User: One tryptophan on this target catches my eye. It sits on a strand near the C-terminus, in a site crowded with glutamates. The target is a cupin type-2 domain-containing protein from Burkholderiaceae, and the binder is a nanobody. Here are both sequences.
Target: MIRSPIRLAFRATQVSETGLSVDEIDFGCFRAGATFEASRFEVAVGGFSPPEKHPEREIWMIAAGSGRLHYRGEVTDVRSGDCLTFDPNTEHSVHNTGTEPMRIFSVWWTERAP
Starting binder: EVQLVESGGGLVQAGDSLRLSCTASGRTYIAFSMAWFRQAPGKEREFVSVIKRNDGSTDYADSVRGRFSISADSAKNTVYLQMNSLKPEDTAVYYCAVMFFRSLRLVKGEDYYGHWGQGTQVTVSS

Structure prediction before any mutation:
């Protein structure tokens, strides 16, 4: 037996009353010392991700849907195909103002101090 | 606006038990993690305990492990801290805090917590 599955599993971690559902990527035995975490989350139509902040830098890759991003006091339209980054310790959230679920893949990691 | 209100503090003797509670009021978002921190006079605020909403997993500071127990109401943004076998060194203002960060980790760093209560005083006399 010399092969492992190439598909990583998702571990359902949270379902929120705001219309957010979160699945974290389970690296299992394929975690080769990775220093990041990753998730897939959906925001239902009319829902929102609760505002969050954390020490890790985060990237969102929007796979489907559209909405309005709230970041640094600004509101920005975002859509499928966008790749966004958020600075450490800076609040961010998205509201699904579109007509279909937003599906977003994210990764986050601790930046090295310069 | 979310407000967190702690209750249950007071003056007790060493060896006694005390139960703190904290309830979010105002707009209700169910937090991903709820935690207790404490600050003794002249010291930095320190982590006490955390619970994750999704699976009920918990962690504790070493100084309270085995004596304190954190729990949450599964239907509400309410967290409890059962404090048994209290010692004078447990004297502090106890703060509850909540965060919405989507992590599998049990997060102990206070920078993750975006909403904090005003605190409740716990005083343990010998």
């Amino acid at each position: 037996m010399i092969r492992s599955p190439i598909r990583l599993a998702f571990r359902a971690t949270q379902v929120s009353e705001t219309g957010l559902s979160v699945d974290e990527i389970d690296f299992g035995c394929f975690r080769a010392g990775a220093t990041f975490e990753a998730s897939r989350f959906e925001v239902a139509v009319g829902g929102f991700s609760p505002p969050e902040k954390h020490p890790e830098r985060e990237i969102w890759m929007i796979a489907a849907g559209s909405g309005r991003l709230h970041y640094r006091g600004e509101v920005t339209d975002v859509r499928s195909g966008d790749c966004l980054t958020f600075d450490p310790n800076t609040e961010h959230s998205v509201h699904n103002t579109g007509t279909e679920p937003m599906r977003i893949f994210s990764v986050w990691w601790t930046e090295r101090a310069p | 606006e979310v407000q967190l209100v702690e209750s249950g503090g007071g003056l007790v003797q060493a060896g006694d038990s005390l139960r703190l509670s904290c309830t979010a009021s105002g707009r209700t978002y169910i937090a991903f993690s709820m935690a207790w921190f404490r600050q003794a006079p002249g010291k930095e605020r320190e982590f006490v305990s955390v619970i994750k909403r999704n699976d009920g997993s918990t962690d504790y500071a070493d100084s309270v492990r085995g004596r304190f127990s954190i729990s949450a109401d599964s239907a509400k943004n309410t967290v409890y801290l059962q404090m048994n076998s209290l010692k004078p060194e447990d004297t502090a203002v106890y703060y509850c805090a909540v965060m919405f960060f989507r992590s599998l980790r049990l997060v102990k760093g206070e920078d993750y917590y975006g909403h904090w209560g005003q605190g409740t005083q716990v005083t343990v006399s010998s």
What does the starting design do around that tryptophan?

Advisor: The tryptophan is Trp108, and the binder's Phe101 lies against it and His54. Nearby, the binder's Arg102 forms salt bridges with Glu52 and Glu58, Arg105 pairs with Glu37 and Glu56, and Tyr112 hydrogen-bonds to Glu56. All of these belong to CDR3. In CDR1, Tyr29 covers Thr18 and Phe48. Everything here, structures and binding effects alike, is a prediction computed from models, not a measurement. Substitutions are always in the binder, the residues they contact are the target's unless I say otherwise, and numbering runs sequentially along each chain.

User: I'm tempted to drop Ala31Leu with Phe101Ser from the panel. Would that mean missing a better binder?

Advisor: Ala31, in CDR1, has no steady contact, while Phe101 covers His54 and Trp108. Yes, keep the pair; it is predicted to bind better, and it becomes the working design. Leu31 now rests on Gln14 and Ser16, whereas Ser101 only grazes Glu52. Leucine's added greasy surface may help, but the two changes came together, so neither can claim the gain.

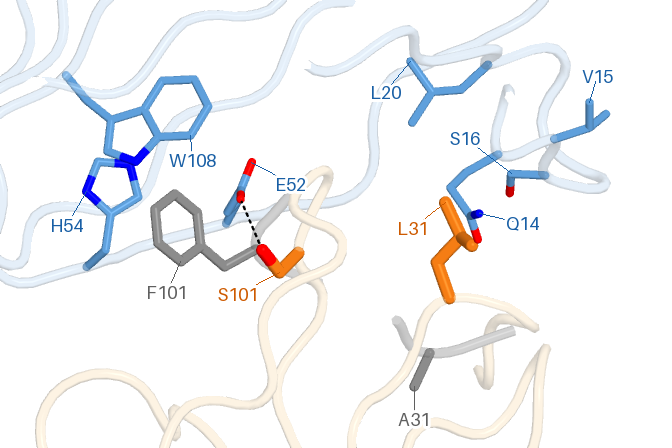
Ala31Leu and Phe101Ser near target residues Gln14, Ser16, Glu52, His54 and Trp108, with the old side chains gray, the new ones orange and the target's residues blue. Dashes in these pictures mark polar contacts in a single prediction; only those that persist from model to model count as bonds in the text.

User: Would a Leu31Ser, Arg105Gly variant be a stronger or a weaker candidate?

Advisor: In the working design, Leu31 lies on Gln14 and Ser16, and Arg105, in CDR3, has a salt bridge with Glu37. Weaker, it seems, with a large predicted loss. The model can't place this variant with confidence, so there are no new contacts to read. The pair removes a hydrophobic side chain and a positive charge, and either loss could plausibly hurt.

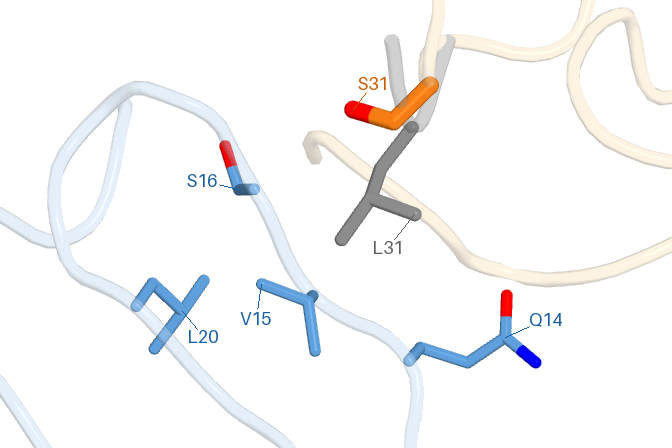
Leu31Ser, with the variant laid onto the earlier design's pose, near target residues Gln14, Val15, Ser16 and Leu20.

User: Is Tyr29Ala with Ser103Asn favourable or unfavourable for binding?

Advisor: Tyr29 sits in CDR1 against Thr18, Phe48 and Pro50. Ser103, in CDR3, just brushes Glu24 and Trp108. Unfavourable, by a wide margin in the predictions. Again no reliable placement emerges. Alanine has no aromatic ring to cover that proline and phenylalanine, which may be part of the problem, though Ser103Asn changed too.

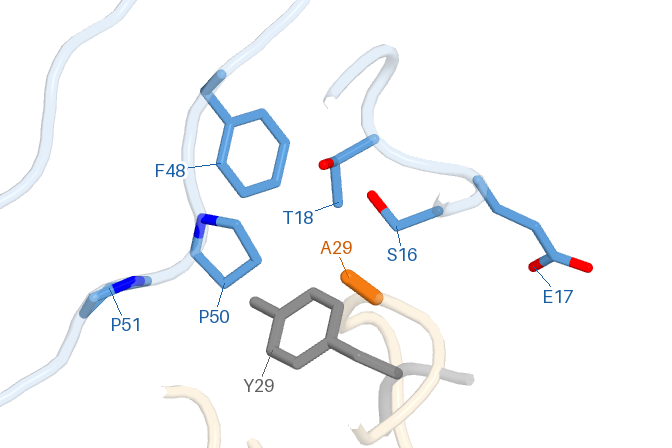
Tyr29Ala near target residues Thr18, Phe48, Pro50 and Pro51.

User: Can I order Thr28Ser with Phe100Leu without worrying about losing binding?

Advisor: Thr28 makes only slight contact with Glu17 from CDR1. Phe100, in CDR3, is more involved, lying across Leu20, Pro50 and Glu52. No, binding likely drops, and the predicted fall is large. The model offers no trustworthy pose. Leucine is still hydrophobic, so the missing aromatic ring is a reasonable suspect, but the pairing leaves that unproven.

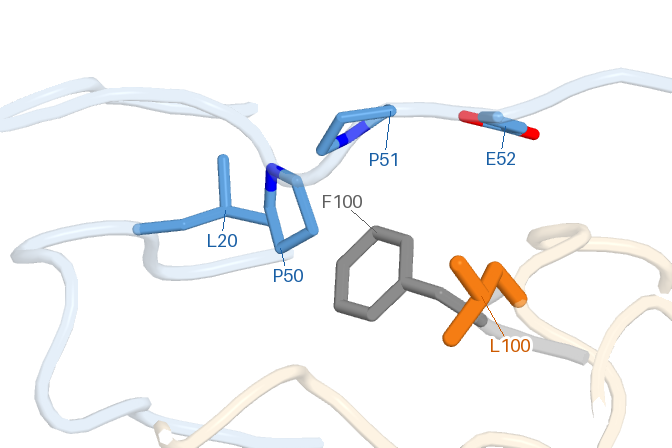
Phe100Leu near target residues Leu20, Pro50, Pro51 and Glu52.

User: How would you rate Arg105Lys with Tyr112Lys as a modification?

Advisor: Arg105 pairs with Glu37. Tyr112, late in CDR3, lies against His54, Pro55 and Glu56 and hydrogen-bonds to Glu56. Harmful, most likely; predicted binding falls far. Lys112 does gain a salt bridge with Glu56 and a hydrogen bond to Thr110, but it gives up His54 and Pro55. Lys105 ends up near the target's Arg31, where like charges should repel. So an added salt bridge doesn't rescue this pair.

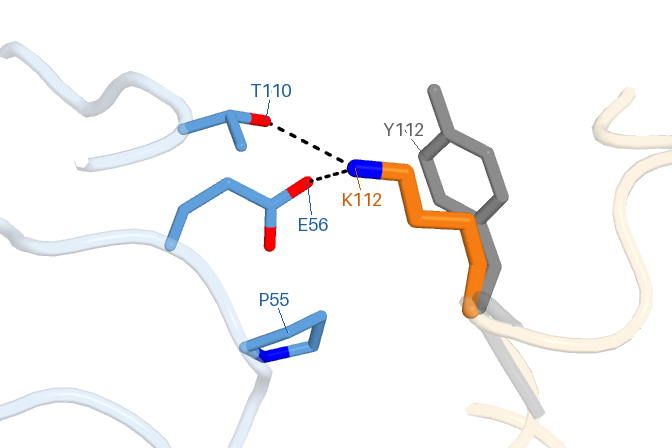
Tyr112Lys, with the old binder laid onto the new pose, near target residues Pro55, Glu56 and Thr110.

User: What about Phe100Tyr with Leu104Trp? If I leave it out, do I miss a better binder?

Advisor: Phe100 still covers Leu20, Pro50 and Glu52. Leu104, also in CDR3, touches Gln14, and its backbone hydrogen-bonds to Glu24. No, drop it; predicted binding declines sharply. There is no dependable pose to inspect. Tyrosine keeps a ring at 100 but adds a polar group, and tryptophan adds considerable bulk at 104. Either might be poorly tolerated, and this design can't say which.

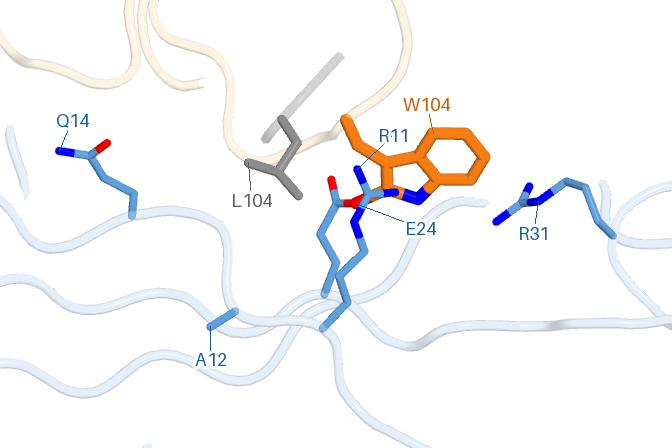
Leu104Trp near target residues Arg11, Gln14, Glu24 and Arg31.

User: Now Leu104Ser alone. Stronger or weaker?

Advisor: Leu104 has that same contact with Gln14 and the backbone hydrogen bond to Glu24. Stronger, it seems: predicted binding improves, and the substitution joins the working design. Ser104 keeps the backbone bond and adds one from its side chain to the same glutamate. A small polar residue probably suits the acidic neighbour better than leucine does. As the only change, it earns the credit.

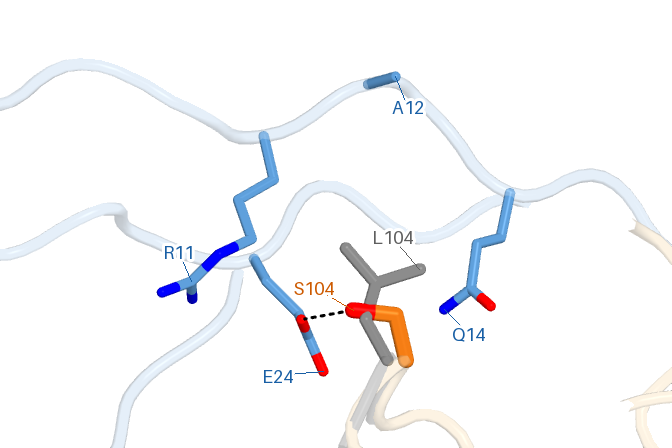
Leu104Ser near target residues Arg11, Gln14 and Glu24.

User: State whether Arg102Tyr with Tyr112Trp is favourable or unfavourable.

Advisor: Arg102, in the middle of CDR3, is the busiest residue in the interface. It forms salt bridges with Glu52 and Glu58, hydrogen-bonds to Ser106, and lies against Leu20, Val22 and Phe41. Tyr112 keeps its contacts with His54, Pro55 and Glu56. Unfavourable, with a large predicted loss and no confident placement. Tyrosine can't supply arginine's positive charge to two glutamates, which likely matters, although Tyr112Trp may contribute.

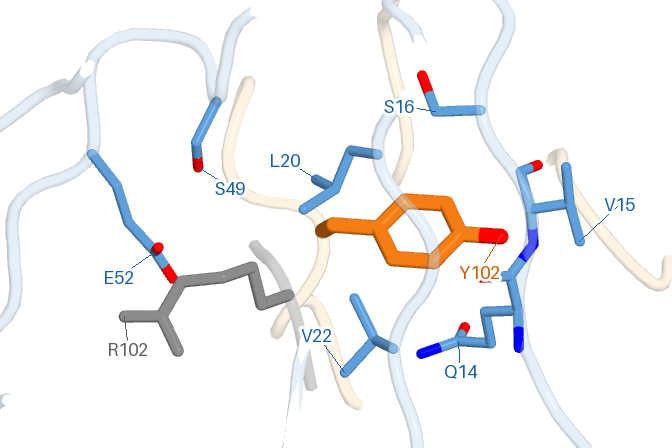
Arg102Tyr, with the variant laid onto the earlier design's pose, near target residues Leu20, Val22 and Glu52.

User: Can I order Lys52Arg with Val107Lys without worrying about losing binding?

Advisor: Lys52, in CDR2, hydrogen-bonds to Gln14, and Val107, in CDR3, has no steady contact. Yes, binding should improve, according to the predictions, and both substitutions are carried forward. Arg52 keeps the hydrogen bond and also lies along Gln14. Lys107 forms salt bridges with Glu37 and Glu56. New positive charge facing two acids is a plausible source of the gain, but the pair isn't separated.

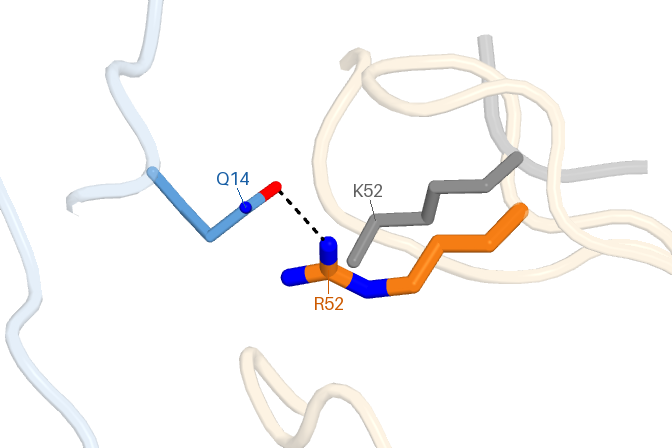
Lys52Arg near target residue Gln14.

User: Rate Asp111Asn, on its own.

Advisor: Asp111, near the end of CDR3, makes only light contact with Pro55. Harmful, most likely: predicted binding is worse, though not by the large margin seen in other designs. Asn111 touches Pro55 and Thr110 just as lightly. Elsewhere, the binder's Ile30 loses its contacts with Glu17, and Tyr29 loses Pro50. The contacts at 111 itself don't explain the drop. The working design keeps Asp111.

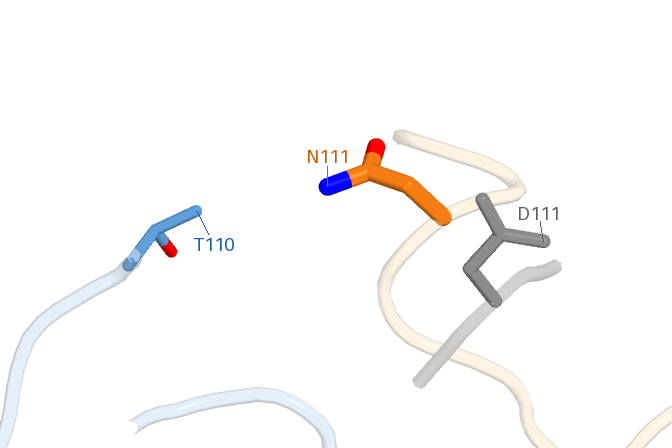
Asp111Asn near target residue Thr110.

User: I'm tempted to drop Ser101Phe too. It puts a phenylalanine back near that tryptophan. Would I miss anything?

Advisor: Ser101 now sits against His54. No, drop it; binding is predicted to decline by a large margin. Phe101 actually touches more, reaching His54, Glu56 and Trp108, so local contact alone is a poor guide. At the same time Ile30 and Tyr29 lose contacts with Glu17 and Pro50. The bulky ring may come at the expense of the CDR1 fit. This was a single change, so the loss belongs to it.

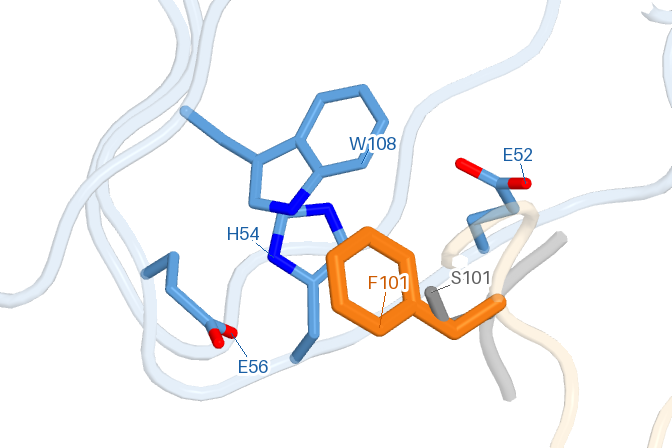
Ser101Phe near target residues Glu52, His54, Glu56 and Trp108.

User: Would Phe32Met with Ser103Tyr be stronger or weaker?

Advisor: Phe32, in CDR1, lies against Pro50 and Glu52. Ser103 hydrogen-bonds to Glu37 and touches Trp108. Weaker, it seems, and by a lot in the predictions. Met32 finds no steady contact. Tyr103 stays on Trp108 but bonds to Glu58 instead of Glu37, and the binder's Arg102 loses a hydrogen bond to Ser39. Tyrosine's size may disturb its neighbours, but the loss of Phe32 is mixed in.

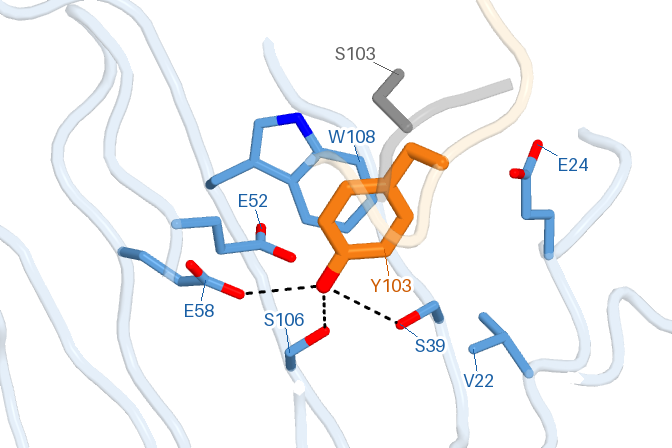
Ser103Tyr near target residues Ser39, Glu52, Glu58 and Trp108.

User: And Arg27Asp with Tyr29Asn, favourable or not?

Advisor: Both are in CDR1. Arg27 grazes Pro51, while Tyr29 now spans Glu17, Thr18, Phe48, Pro50 and Pro51. Unfavourable, with a large predicted loss. Asp27 has no steady contact, Asn29 keeps only Glu17, and the whole pose shifts. Arg52 picks up a salt bridge with Glu24, but that doesn't compensate. Small, polar asparagine is likely a weak replacement for an aromatic ring here, with Arg27Asp as a possible second cause.

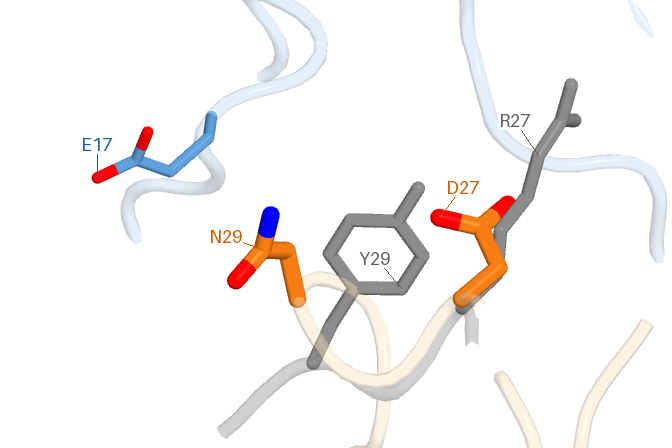
Tyr29Asn and Arg27Asp, with the old binder laid onto the new pose, near target residue Glu17.

User: Ser101Ala with Ser104Thr looks gentle. Can I order it safely?

Advisor: Ser101 touches His54. Ser104 hydrogen-bonds to Glu24 through both backbone and side chain. No, binding likely drops, and the predicted fall is large despite the modest chemistry. Ala101 keeps His54 and adds Glu52. Thr104 moves its hydrogen bonds from Glu24 to Glu37. Threonine's extra bulk might favour that switch, but the contacts don't fully explain so large a loss.

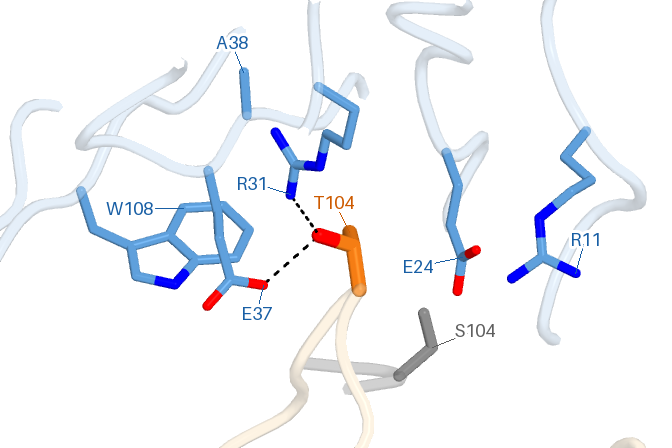
Ser104Thr near target residues Glu24, Glu37 and Trp108.

User: Rate Tyr29Thr with Ile30Ser.

Advisor: Tyr29 has its broad contact with Glu17, Thr18, Phe48 and the two prolines. Ile30 lies on Ser16 and Glu17, with a backbone hydrogen bond to Glu17. Harmful, most likely, with predicted binding far lower. Thr29 retains only Pro50, and Ser30 just skims Ser16. Two neighbouring side chains lose hydrophobic surface at once, a likely cause that can't be divided between them.

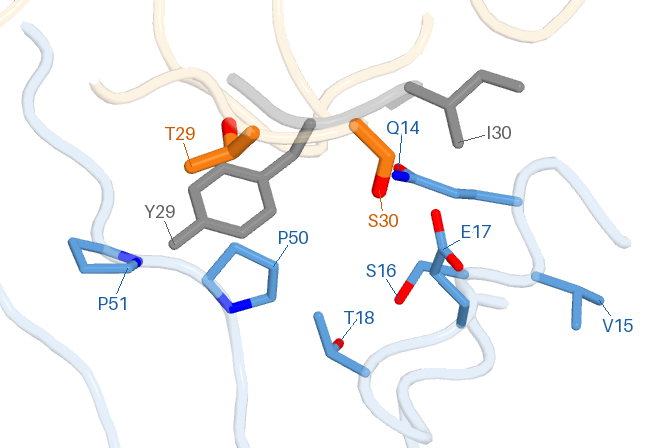
Tyr29Thr and Ile30Ser near target residues Ser16, Glu17, Thr18, Pro50 and Pro51.

User: If I skip Arg52His with Ser103Glu, do I lose a better binder?

Advisor: Arg52 hydrogen-bonds to Gln14 and lies along it, and Ser103 has its bond to Glu37 and contact with Trp108. No, leave it out; binding is predicted to fall far. His52 has no steady contact. Glu103 bonds to Ser39 and stays on Trp108, but also sits against Glu24. Another negative charge among glutamates is probably unwelcome, though losing Arg52 may matter as well.

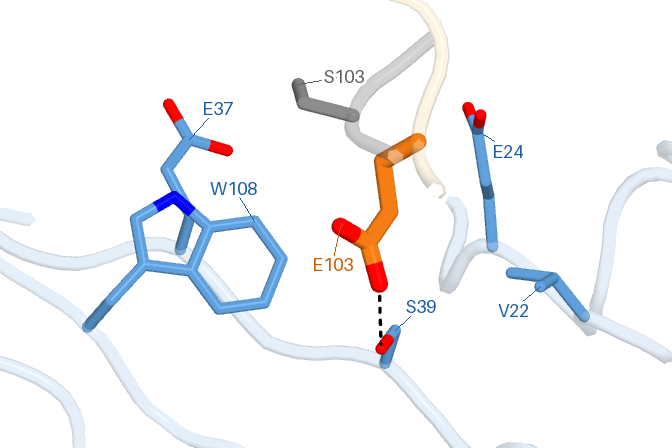
Ser103Glu near target residues Glu24, Glu37, Ser39 and Trp108.

User: Arg52Val with Tyr112Asn: a stronger or a weaker candidate?

Advisor: Arg52 holds Gln14, and Tyr112 covers Pro55 and Glu56. Weaker, it seems, by a large predicted margin, and the model reaches no firm pose. Valine can't hydrogen-bond through its side chain, and asparagine lacks tyrosine's ring. Both are plausible contributors.

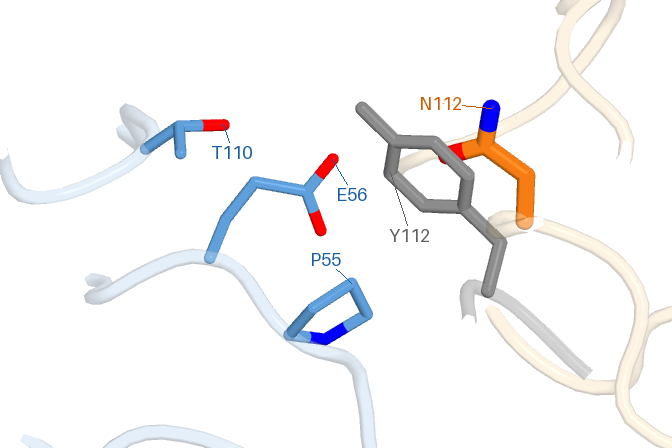
Tyr112Asn near target residues Pro55, Glu56 and Thr110.

User: Is Ser103Asp with Ser104Pro favourable or unfavourable?

Advisor: Ser103 bonds to Glu37 and touches Trp108; Ser104 has its two hydrogen bonds to Glu24. Unfavourable, again with a large predicted loss. Asp103 bonds to Trp108 but lies close to Glu56, a like charge. Pro104 still touches Glu24 but makes neither hydrogen bond. Repulsion and the lost bonds both fit the result, and the design doesn't separate them.

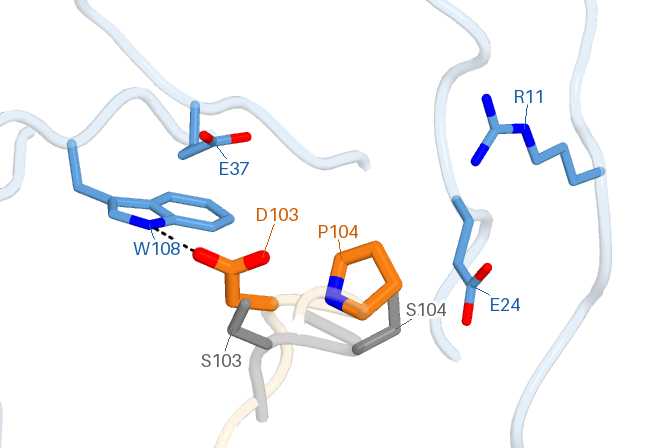
Ser103Asp and Ser104Pro near target residues Arg11, Glu24, Glu37 and Trp108.

User: So which design comes out on top?

Advisor: The one carrying Ala31Leu, Lys52Arg, Phe101Ser, Leu104Ser and Val107Lys. It is predicted to bind far better than the starting design, with a confident modelled interface.
Final binder: EVQLVESGGGLVQAGDSLRLSCTASGRTYILFSMAWFRQAPGKEREFVSVIRRNDGSTDYADSVRGRFSISADSAKNTVYLQMNSLKPEDTAVYYCAVMFSRSSRLKKGEDYYGHWGQGTQVTVSS

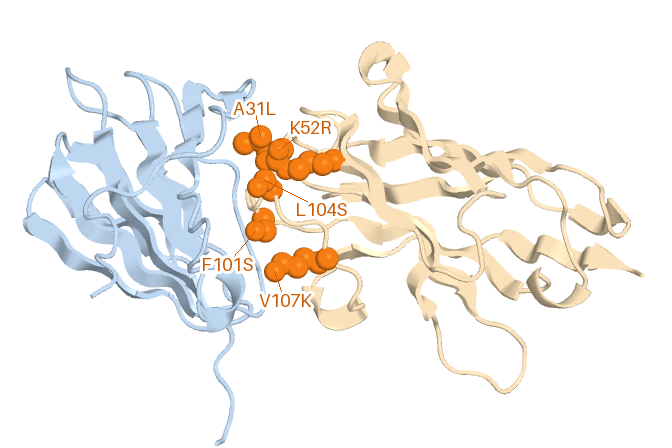
The whole final complex, with the target pale blue, the binder pale orange and the side chains that differ from the start shown as orange spheres.

User: What does this target want from a binder, then?

Advisor: The predictions favour positive charge and small polar groups in the middle, with aromatic and greasy residues around them. Arg102 is central, facing Glu52 and Glu58, and Lys107 answers Glu37 and Glu56. Arg105 also looks worth keeping: glycine and lysine there both came with large losses, though always beside another change.

In CDR1, position 29 wants a broad aromatic residue over Phe48 and the prolines; alanine, asparagine and threonine all accompanied steep drops. Hydrophobic residues at 30, 31 and 32 look sensible, on thinner evidence. Phe100 and Tyr112 also seem to need their particular rings, since even other aromatics there appeared in failing pairs. In CDR2, Arg52 suits Gln14 better than histidine or valine appears to.

The clearest lessons come from single changes. Serine is favoured over leucine at 104, where it bonds to Glu24, and over phenylalanine at 101, even though phenylalanine touches Trp108. Asp111 is best left alone, for reasons the contacts don't show. Ser103 also looks best kept: asparagine, tyrosine, glutamate and aspartate all appeared in much weaker designs, each alongside a second substitution.

What to avoid is bulk at 101, probably extra negative charge near the glutamates, and the assumption that more contacts mean better binding. Whether any of these designs truly binds remains unknown.